An arginine projects from a helix at the heart of this site on the RNA polymerase subunit sigma-70 from Alphaproteobacteria, offering a charged tip for pairing and a long stem for packing. The binder is a nanobody, numbered sequentially rather than by an antibody scheme. However plausible they seem, all structures and binding effects here are computed, not measured.

Target sequence: MTGRIAKSPPAGRLYDELLVTLVQAGDRRAGERLAARWQPRLARTARRLLGDDEAALGVVQEAWLSILRGIGSLRDPSRFAPWAFGILRRRCADHIRKAQSARRHSGECTQEPIVAAMADEALAIREAFAALPADQRLAAQLFFVEGLTLAEIAEVQEVPVGTAKTRLFHARRKLKAALIGDDT

Starting nanobody: EVQLVESGGGLVQPGRSLTLSCAASGFTSSPYEEGWYRQAPGKQRELVALILYFLTDYADSVKGRFTISRDNAKNSIYLQMNSLRPEDTALYYCAKADLSGGDPDSPEYQYWGQGTQVTVSS

Modelled complex:
């Protein structure tokens, strides 16, 4: 029953394929349109992974440079989504490693997010995602928010499909428990 | 057949502004990363600014003072240099990188202009 979501490509996916093909041919307006469509997706995924809006913006800028430099080598435009999120994942991972290397003093930092006016549901969803292990958090973000298939998530995370399925299974259980409660 | 021609260099006082231009001819419509490099006497050539589609990036030493832009109709890029300092004195080159092949994290620029001199002196 799982995995029956993608029966045919959404119209937005076909438009992205067209835009990627045009960008590969040098169409600068297609590049603008692709960036306008994808900036929100990359930004919210980076924010989910990093928990820091400023860091997320910086990482997304780095990801765009890599995306635009490499788009000519993308052989299959229909795979733009997992390919672009793969670039983003690697840039986020590099940022996290650099931030961890810079952190050497003990002292537990209690960080309260500066969220002036969030609805209770939005805060609960954010907290539920933040409680997930990083690999499960990304799998859930890609599946539930960004609409990627299990095969695409496996490609982004560079793991077998079975591993991506297991990550999503555990993520779904934990999110359900956090947001709705256990219905056992 | 491809050419890059810089212009707009000169002698200016510290704190003043200067605009460099680079006109390109003979290039295809394929996407290129475009940039400005500079080389001061006795120093290595360094990237100053790049533009790729709408993405821009700058060397730390010029952030907030220099702005790269593109005029697609004229097939030209520009470098607006504000608040010039003596350490900005250099020969400034425009350059293009064909992005087919190579390392996407460090593309090689294959096309270069002859350079335009910028001298910042009191």
């Amino acid at each position: 029953m799982t995995g029956r979501i993608a029966k045919s490509p959404p119209a937005g996916r076909l438009y992205d394929e067209l835009l990627v093909t045009l960008v590969q041919a040098g169409d600068r307006r297609a590049g603008e349109r692709l960036a306008a469509r994808w900036q929100p997706r990359l930004a919210r995924t980076a924010r989910r992974l990093l928990g820091d809006d400023e860091a997320a913006l910086g990482v997304v800028q780095e990801a765009w440079l890599s995306i635009l430099r490499g788009i000519g080598s993308l052989r299959d435009p229909s795979r733009f989504a997992p390919w672009a999120f793969g670039i983003l994942r690697r840039r986020c991972a590099d940022h996290i490693r650099k931030a961890q290397s810079a952190r050497r003093h003990s002292g537990e930092c209690t960080q309260e997010p500066i969220v002036a006016a969030m609805a209770d549901e939005a805060l609960a969803i954010r907290e539920a995602f933040a409680a997930l292990p990083a690999d499960q958090r990304l799998a859930a973000q890609l599946f539930f928010v960004e609409g990627l298939t299990l095969a695409e998530i496996a490609e982004v995370q560079e793991v077998p499909v079975g591993t991506a399925k297991t990550r999503l299974f555990h993520a779904r259980r934990k999110l359900k428990a956090a947001l709705i409660g256990d219905d056992t | 057949e491809v050419q890059l021609v810089e212009s707009g260099g000169g002698l200016v006082q510290p704190g003043r502004s200067l605009t460099l231009s680079c006109a390109a001819s003979g290039f295809t419509s394929s996407p290129y990363e475009e940039g400005w490099y500079r080389q001061a006497p006795g120093k290595q050539r360094e990237l100053v600014a790049l533009i790729l589609y709408f993405l821009t990036d700058y060397a730390d030493s010029v952030k907030g003072r220099f702005t790269i832009s593109r005029d697609n109709a004229k097939n030209s890029i520009y470098l607006q240099m504000n608040s010039l300092r003596p350490e900005d004195t250099a020969l400034y080159y425009c350059a293009k990188a064909d992005l087919s092949g190579g390392d996407p994290d460090s593309p090689e620029y294959q096309y270069w202009g002859q350079g335009t001199q910028v001298t910042v002196s009191s």

That arginine, target Arg69, forms a salt bridge with binder Glu33 and lies against Leu99, Pro104 and Pro107 of the CDR3 loop. CDR2 covers the target's hydrophobic Trp64, Leu65 and Leu68, while CDR1 meets the loop around target Gly26. Each trial mutates the baseline, the best nanobody so far.

## Trial 1: CDR1 and CDR3

Mutating serine 29 to phenylalanine, serine 30 to arginine, alanine 97 to arginine and aspartate 105 to asparagine makes predicted binding much weaker. Phe29 settles against target Gly26 and Asp27, but Asn105 loses the salt bridge to target Arg91, and Arg97 brings positive charge near target Arg69. The electrostatic costs may outweigh the added packing.

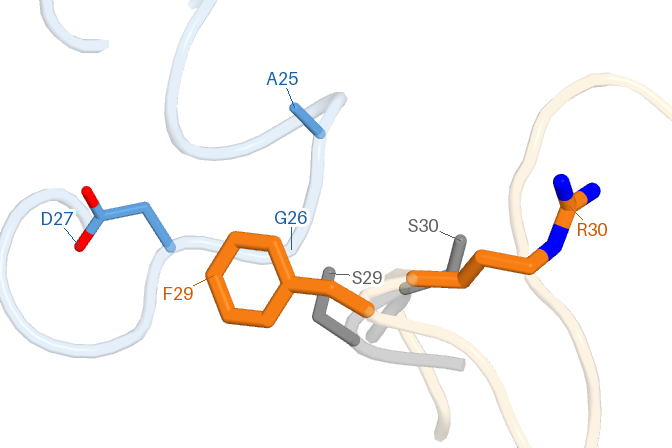
Serine 29 to phenylalanine and serine 30 to arginine beside target Ala25, Gly26 and Asp27, with old side chains gray, new ones orange and the target blue. In every panel, a dashed line is a polar contact in that particular model; the text follows the consensus of the predictions, so the two can differ.

## Trial 2: Position 33 and CDR2

Glutamate 33 to aspartate, tyrosine 53 to leucine, phenylalanine 54 to arginine and threonine 56 to asparagine together come out far behind in the prediction. No reliable binding geometry emerges. The shorter Asp33 may struggle to reach target Arg69, and Arg54 may suit its hydrophobic surroundings poorly.

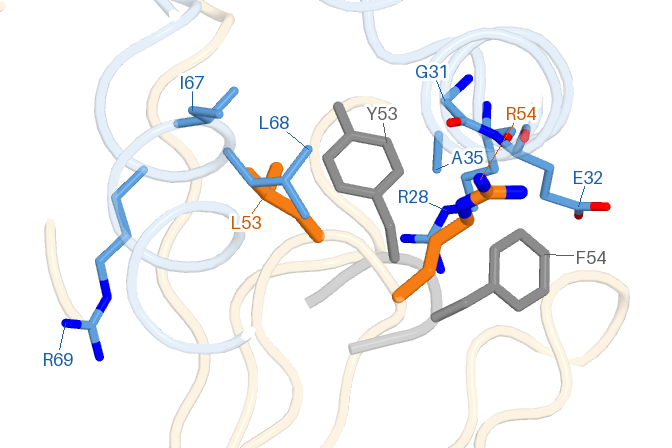
Tyrosine 53 to leucine and phenylalanine 54 to arginine, overlaid on the baseline pose near target Arg28, Glu32 and Leu68.

## Trial 3: Positions 54 and 103

Changing phenylalanine 54 to tryptophan and aspartate 103 to threonine is predicted to stabilize the complex, and both carry forward. Where Phe54 rests on target Glu32, the larger indole spreads across target Gly31, Ala35, Trp64 and Leu68, plausibly burying more nonpolar surface. Thr103 only grazes the target, but CDR3 trades its backbone hydrogen bond to Arg69 and salt bridge to Arg91 for backbone hydrogen bonds to target Ser66 and Ser73. Either mutation could contribute.

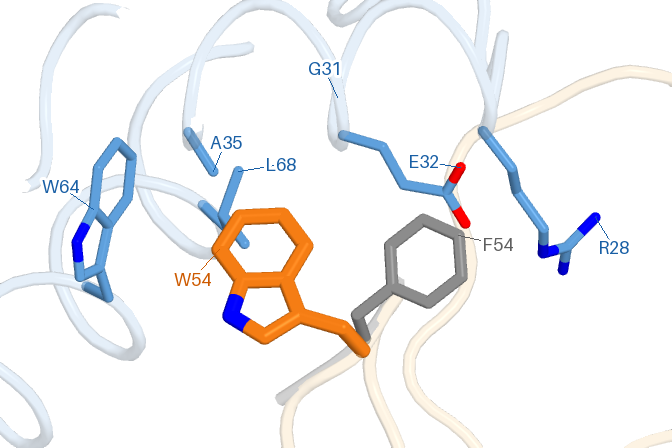
Phenylalanine 54 to tryptophan among target Gly31, Ala35, Trp64 and Leu68.

## Trial 4: All three loops

Predicted binding is weaker with serine 30 to arginine, tryptophan 54 to phenylalanine, glycine 101 to arginine and serine 106 to glycine. Phe54 keeps the indole's neighbors but has less surface to offer them, and Gly106 gives up a hydrogen bond to target Arg69. Both are possible causes.

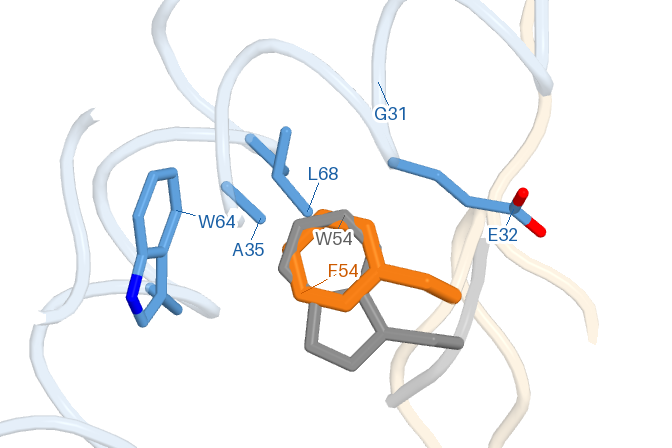
Tryptophan 54 to phenylalanine near target Glu32, Trp64 and Leu68.

## Trial 5: Position 53

Tyrosine 53 to asparagine is predicted to be advantageous and joins the baseline. The tyrosine hydrogen-bonds to the backbone of target Val23 and lies against Arg28, Gly31 and Leu68, whereas asparagine keeps only Leu68. These contacts do not explain the gain, though a smaller residue might relieve crowding beside binder Trp54.

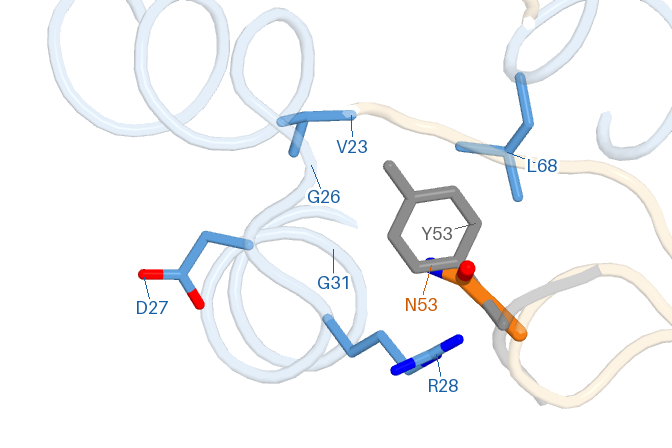
Tyrosine 53 to asparagine near target Val23, Arg28 and Leu68.

## Trial 6: Positions 52 and 102

Pairing leucine 52 to lysine with glycine 102 to leucine is predicted to destabilize the complex severely. The nanobody cannot be placed with confidence. Lysine would put a charge against target Leu65 and Leu68, and Leu102 might strain the backbone that bonds to target Ser73.

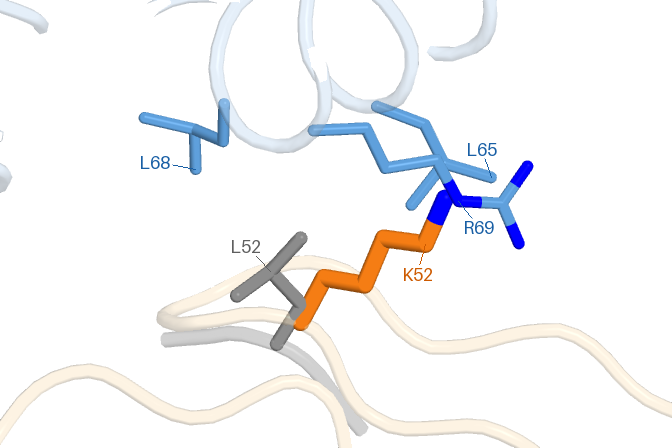
Leucine 52 to lysine, overlaid on the baseline pose beside target Leu65, Leu68 and Arg69.

## Trial 7: Acidic residues in CDR3

Glycine 102 to glutamine, aspartate 105 to glutamate, serine 106 to aspartate and proline 107 to glutamate leave predicted binding far weaker. Glu107 gains a salt bridge with target Arg69, but position 102 loses its backbone hydrogen bond to target Ser73. Since binder Glu33 already pairs with that arginine, another acid may add too little to offset a disturbed loop.

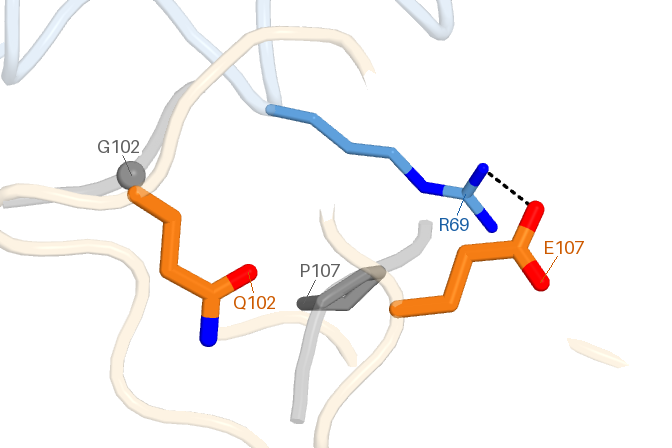
Glycine 102 to glutamine and proline 107 to glutamate with target Arg69.

## Trial 8: Positions 30 and 100

With serine 30 to aspartate and serine 100 to tyrosine, the design falls far behind in the prediction. Tyr100 reaches target Gly72 and hydrogen-bonds to the backbone of target Gln24. However, binder Pro31 leaves target Gln24 and Gly26 to bond with Arg28, which loses its salt bridge to binder Glu34. The new contacts seem to come at the price of displacing CDR1.

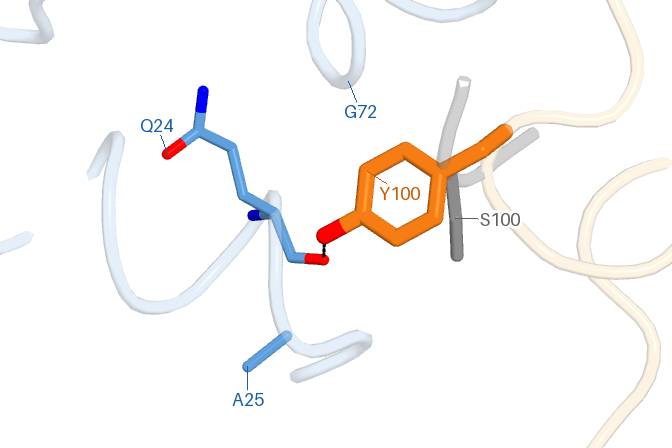
Serine 100 to tyrosine near target Gln24, Ala25 and Gly72.

## Trial 9: Two prolines and nearby positions

The combination of serine 29 to valine, proline 31 to isoleucine, glycine 102 to leucine and proline 104 to threonine is predicted to be damaging. Val29 cannot keep serine's hydrogen bond to the backbone of target Ala25, and Thr104 loses proline's fit against target Ser66 and Gly70. These losses are likelier causes than Leu102, which retains the bond to target Ser73.

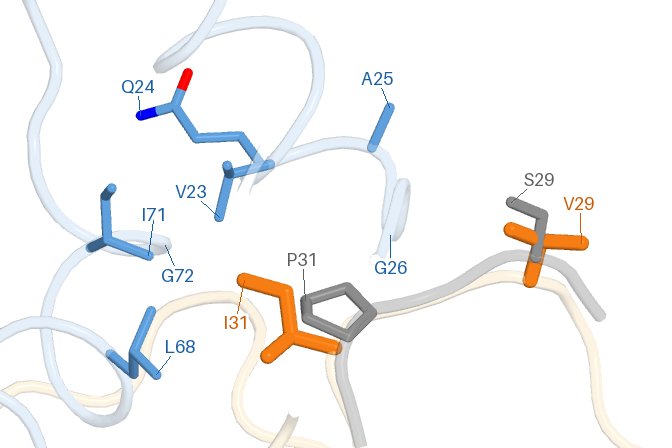
Proline 31 to isoleucine and serine 29 to valine along target Val23 to Gly26.

## Trial 10: Position 31

Proline 31 to leucine leaves predicted binding about the same and is not kept. Close packing against target Gln24 and Gly26 gives way to lighter, wider contact extending to Leu68 and Ile71, apparently an even exchange.

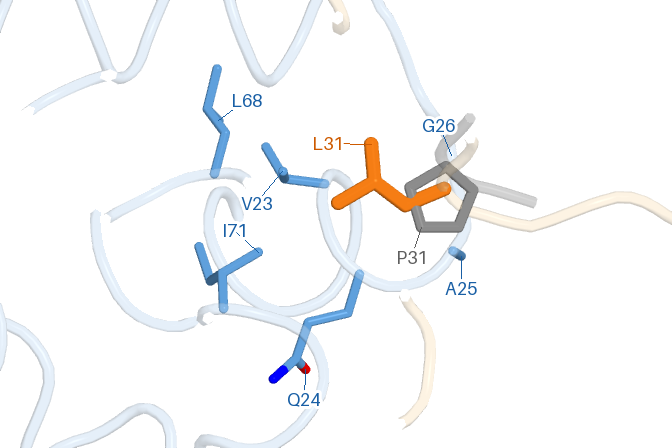
Proline 31 to leucine near target Gln24, Gly26 and Ile71.

## Trial 11: Position 30

Serine 30 to glycine is predicted to be tolerated, without gain, so the baseline stands. Both residues merely brush target Ala25 and Gly26, suggesting that the hydroxyl contributes little.

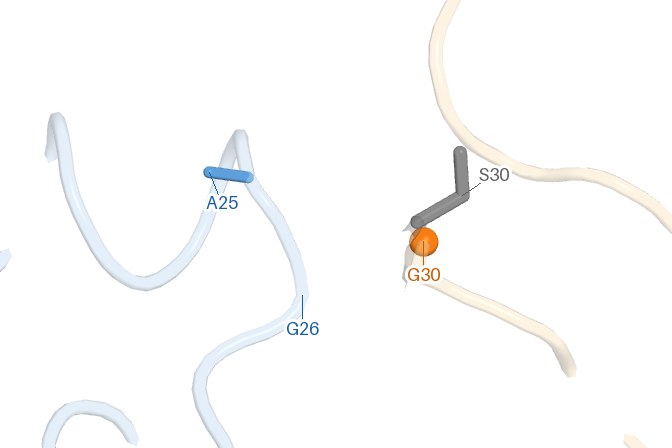
Serine 30 to glycine beside target Ala25 and Gly26.

## Trial 12: Around target Arg69

Predicted binding is much weaker after mutating serine 30 to phenylalanine, glutamate 33 to glutamine, leucine 99 to phenylalanine and proline 104 to serine. With no dependable pose, the cause is uncertain. Neutral Gln33 cannot form the salt bridge to target Arg69, and the new rings may crowd the interface.

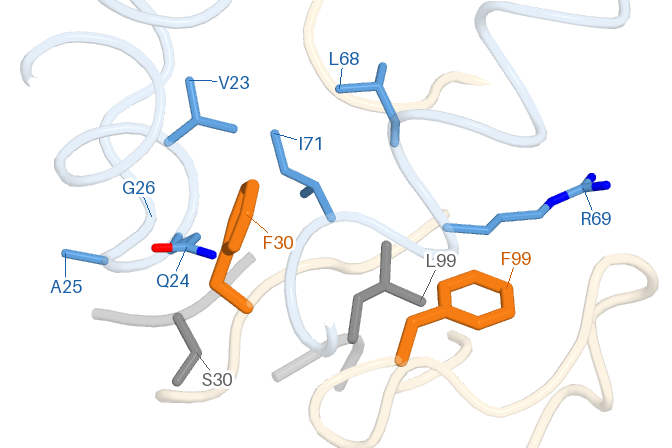
Serine 30 to phenylalanine and leucine 99 to phenylalanine, overlaid on the baseline pose near target Ala25, Leu68 and Arg69.

## Trial 13: Valine at 107

Proline 107 to valine comes out level in the prediction and is not adopted. Valine lies against target Arg69 as proline does, so a compact nonpolar side chain seems sufficient.

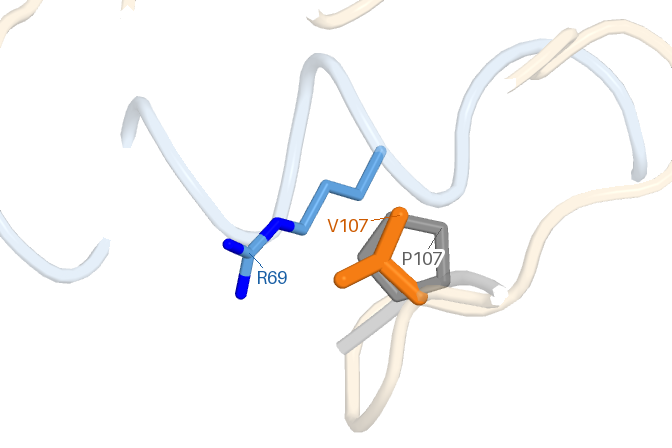
Proline 107 to valine beside target Arg69.

## Trial 14: Glycine at 107

Proline 107 to glycine is predicted to destabilize the complex. Glycine loses contact with target Arg69, although binder Thr103 now leans on it. Given the valine result, missing side-chain packing is a likely cause, perhaps alongside greater loop flexibility.

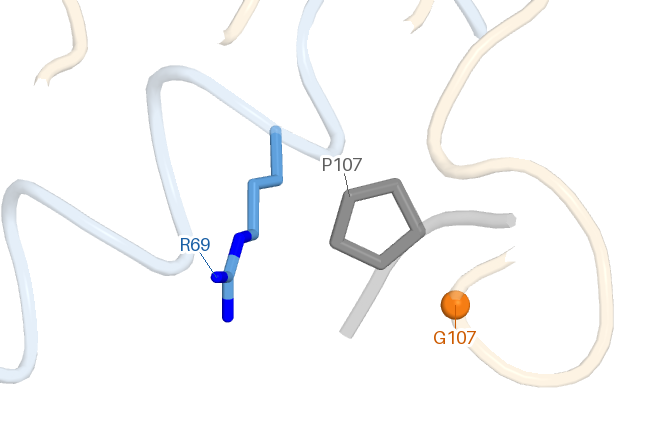
Proline 107 to glycine beside target Arg69.

## Trial 15: Positions 30 and 103

Serine 30 to glycine with threonine 103 to aspartate comes out behind in the prediction. Gly30 alone is tolerated, which points to Asp103 and suggests that Thr103 helps in trial 3. Both threonine and aspartate only skim target Arg69, so their direct contacts leave the difference unexplained.

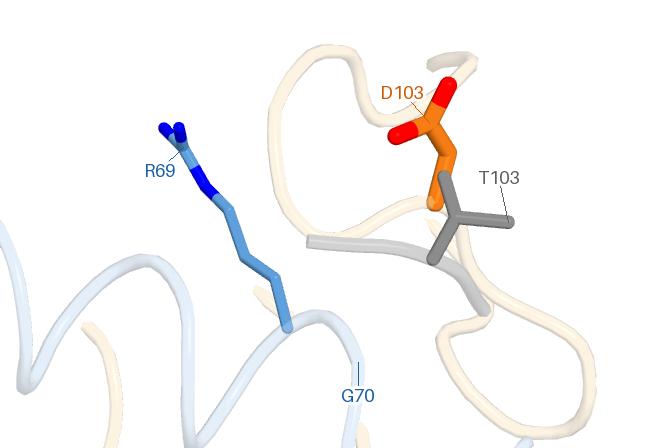
Threonine 103 to aspartate near target Arg69 and Gly70.

## Trial 16: Positions 30, 31, 52 and 101

Predicted binding is stronger with serine 30 to glycine, proline 31 to leucine, leucine 52 to valine and glycine 101 to arginine, and all are kept. Val52 retains target Leu68 but releases Leu65, while binder Asn53 and Trp54 gain hydrogen bonds to the backbones of target Asp27 and Gly31. Arg101 bonds through its backbone to target Ser73, despite the like charge of target Arg75 nearby. Target Arg28 loses both its salt bridge to binder Glu34 and its potentially repulsive contact with binder Arg70.

Since Gly30 and Leu31 each change little alone, the gain may come from valine letting CDR2 settle closer, from Arg101, or from the combination.

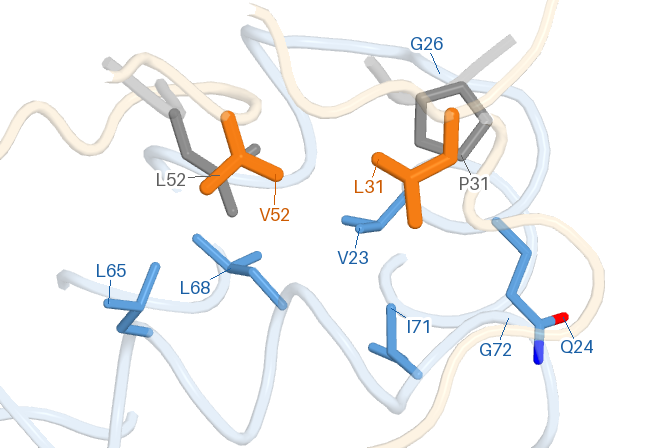
Proline 31 to leucine and leucine 52 to valine near target Gln24, Leu65 and Leu68.

## What the target favors

Trial 16 gives the best design overall, with a confidently modelled interface and much stronger predicted binding than the start.

Final nanobody: EVQLVESGGGLVQPGRSLTLSCAASGFTSGLYEEGWYRQAPGKQRELVALIVNWLTDYADSVKGRFTISRDNAKNSIYLQMNSLRPEDTALYYCAKADLSRGTPDSPEYQYWGQGTQVTVSS

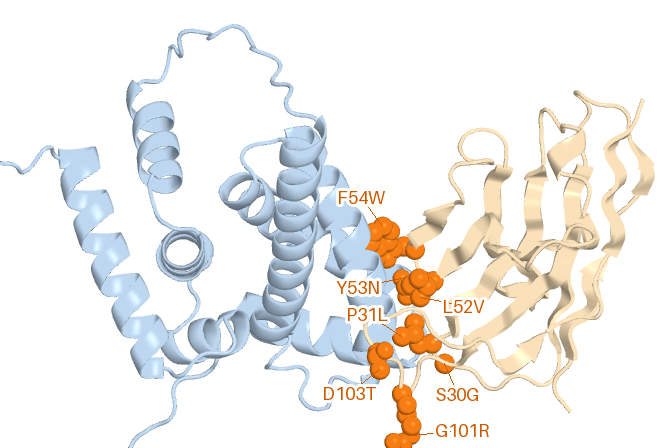
The final complex, with the target pale blue, the binder pale orange and side chains that differ from the start as orange spheres.

The predictions favor a hydrophobic CDR2 over target Trp64, Leu65 and Leu68: aliphatic residues at binder positions 50, 52 and 55, and a broad aromatic at 54. At 53 they prefer asparagine to tyrosine, the only gain isolated to one mutation.

Around target Arg69, they favor binder Glu33 for charge pairing, Ser106 for hydrogen bonding, and Leu99 with proline or valine at 107 for packing. The preferred CDR3 also keeps Gly102, Thr103 and Pro104, in a stretch whose backbone bonds to target Ser66 and Ser73.

They disfavor glycine at 107 and, on evidence from combined mutations only, positive charge at 52, 54 or 97, replacement of Glu33, a bulky ring at 100 and extra acids in CDR3. A new salt bridge or hydrogen bond does not ensure stronger predicted binding when existing contacts are lost along the way.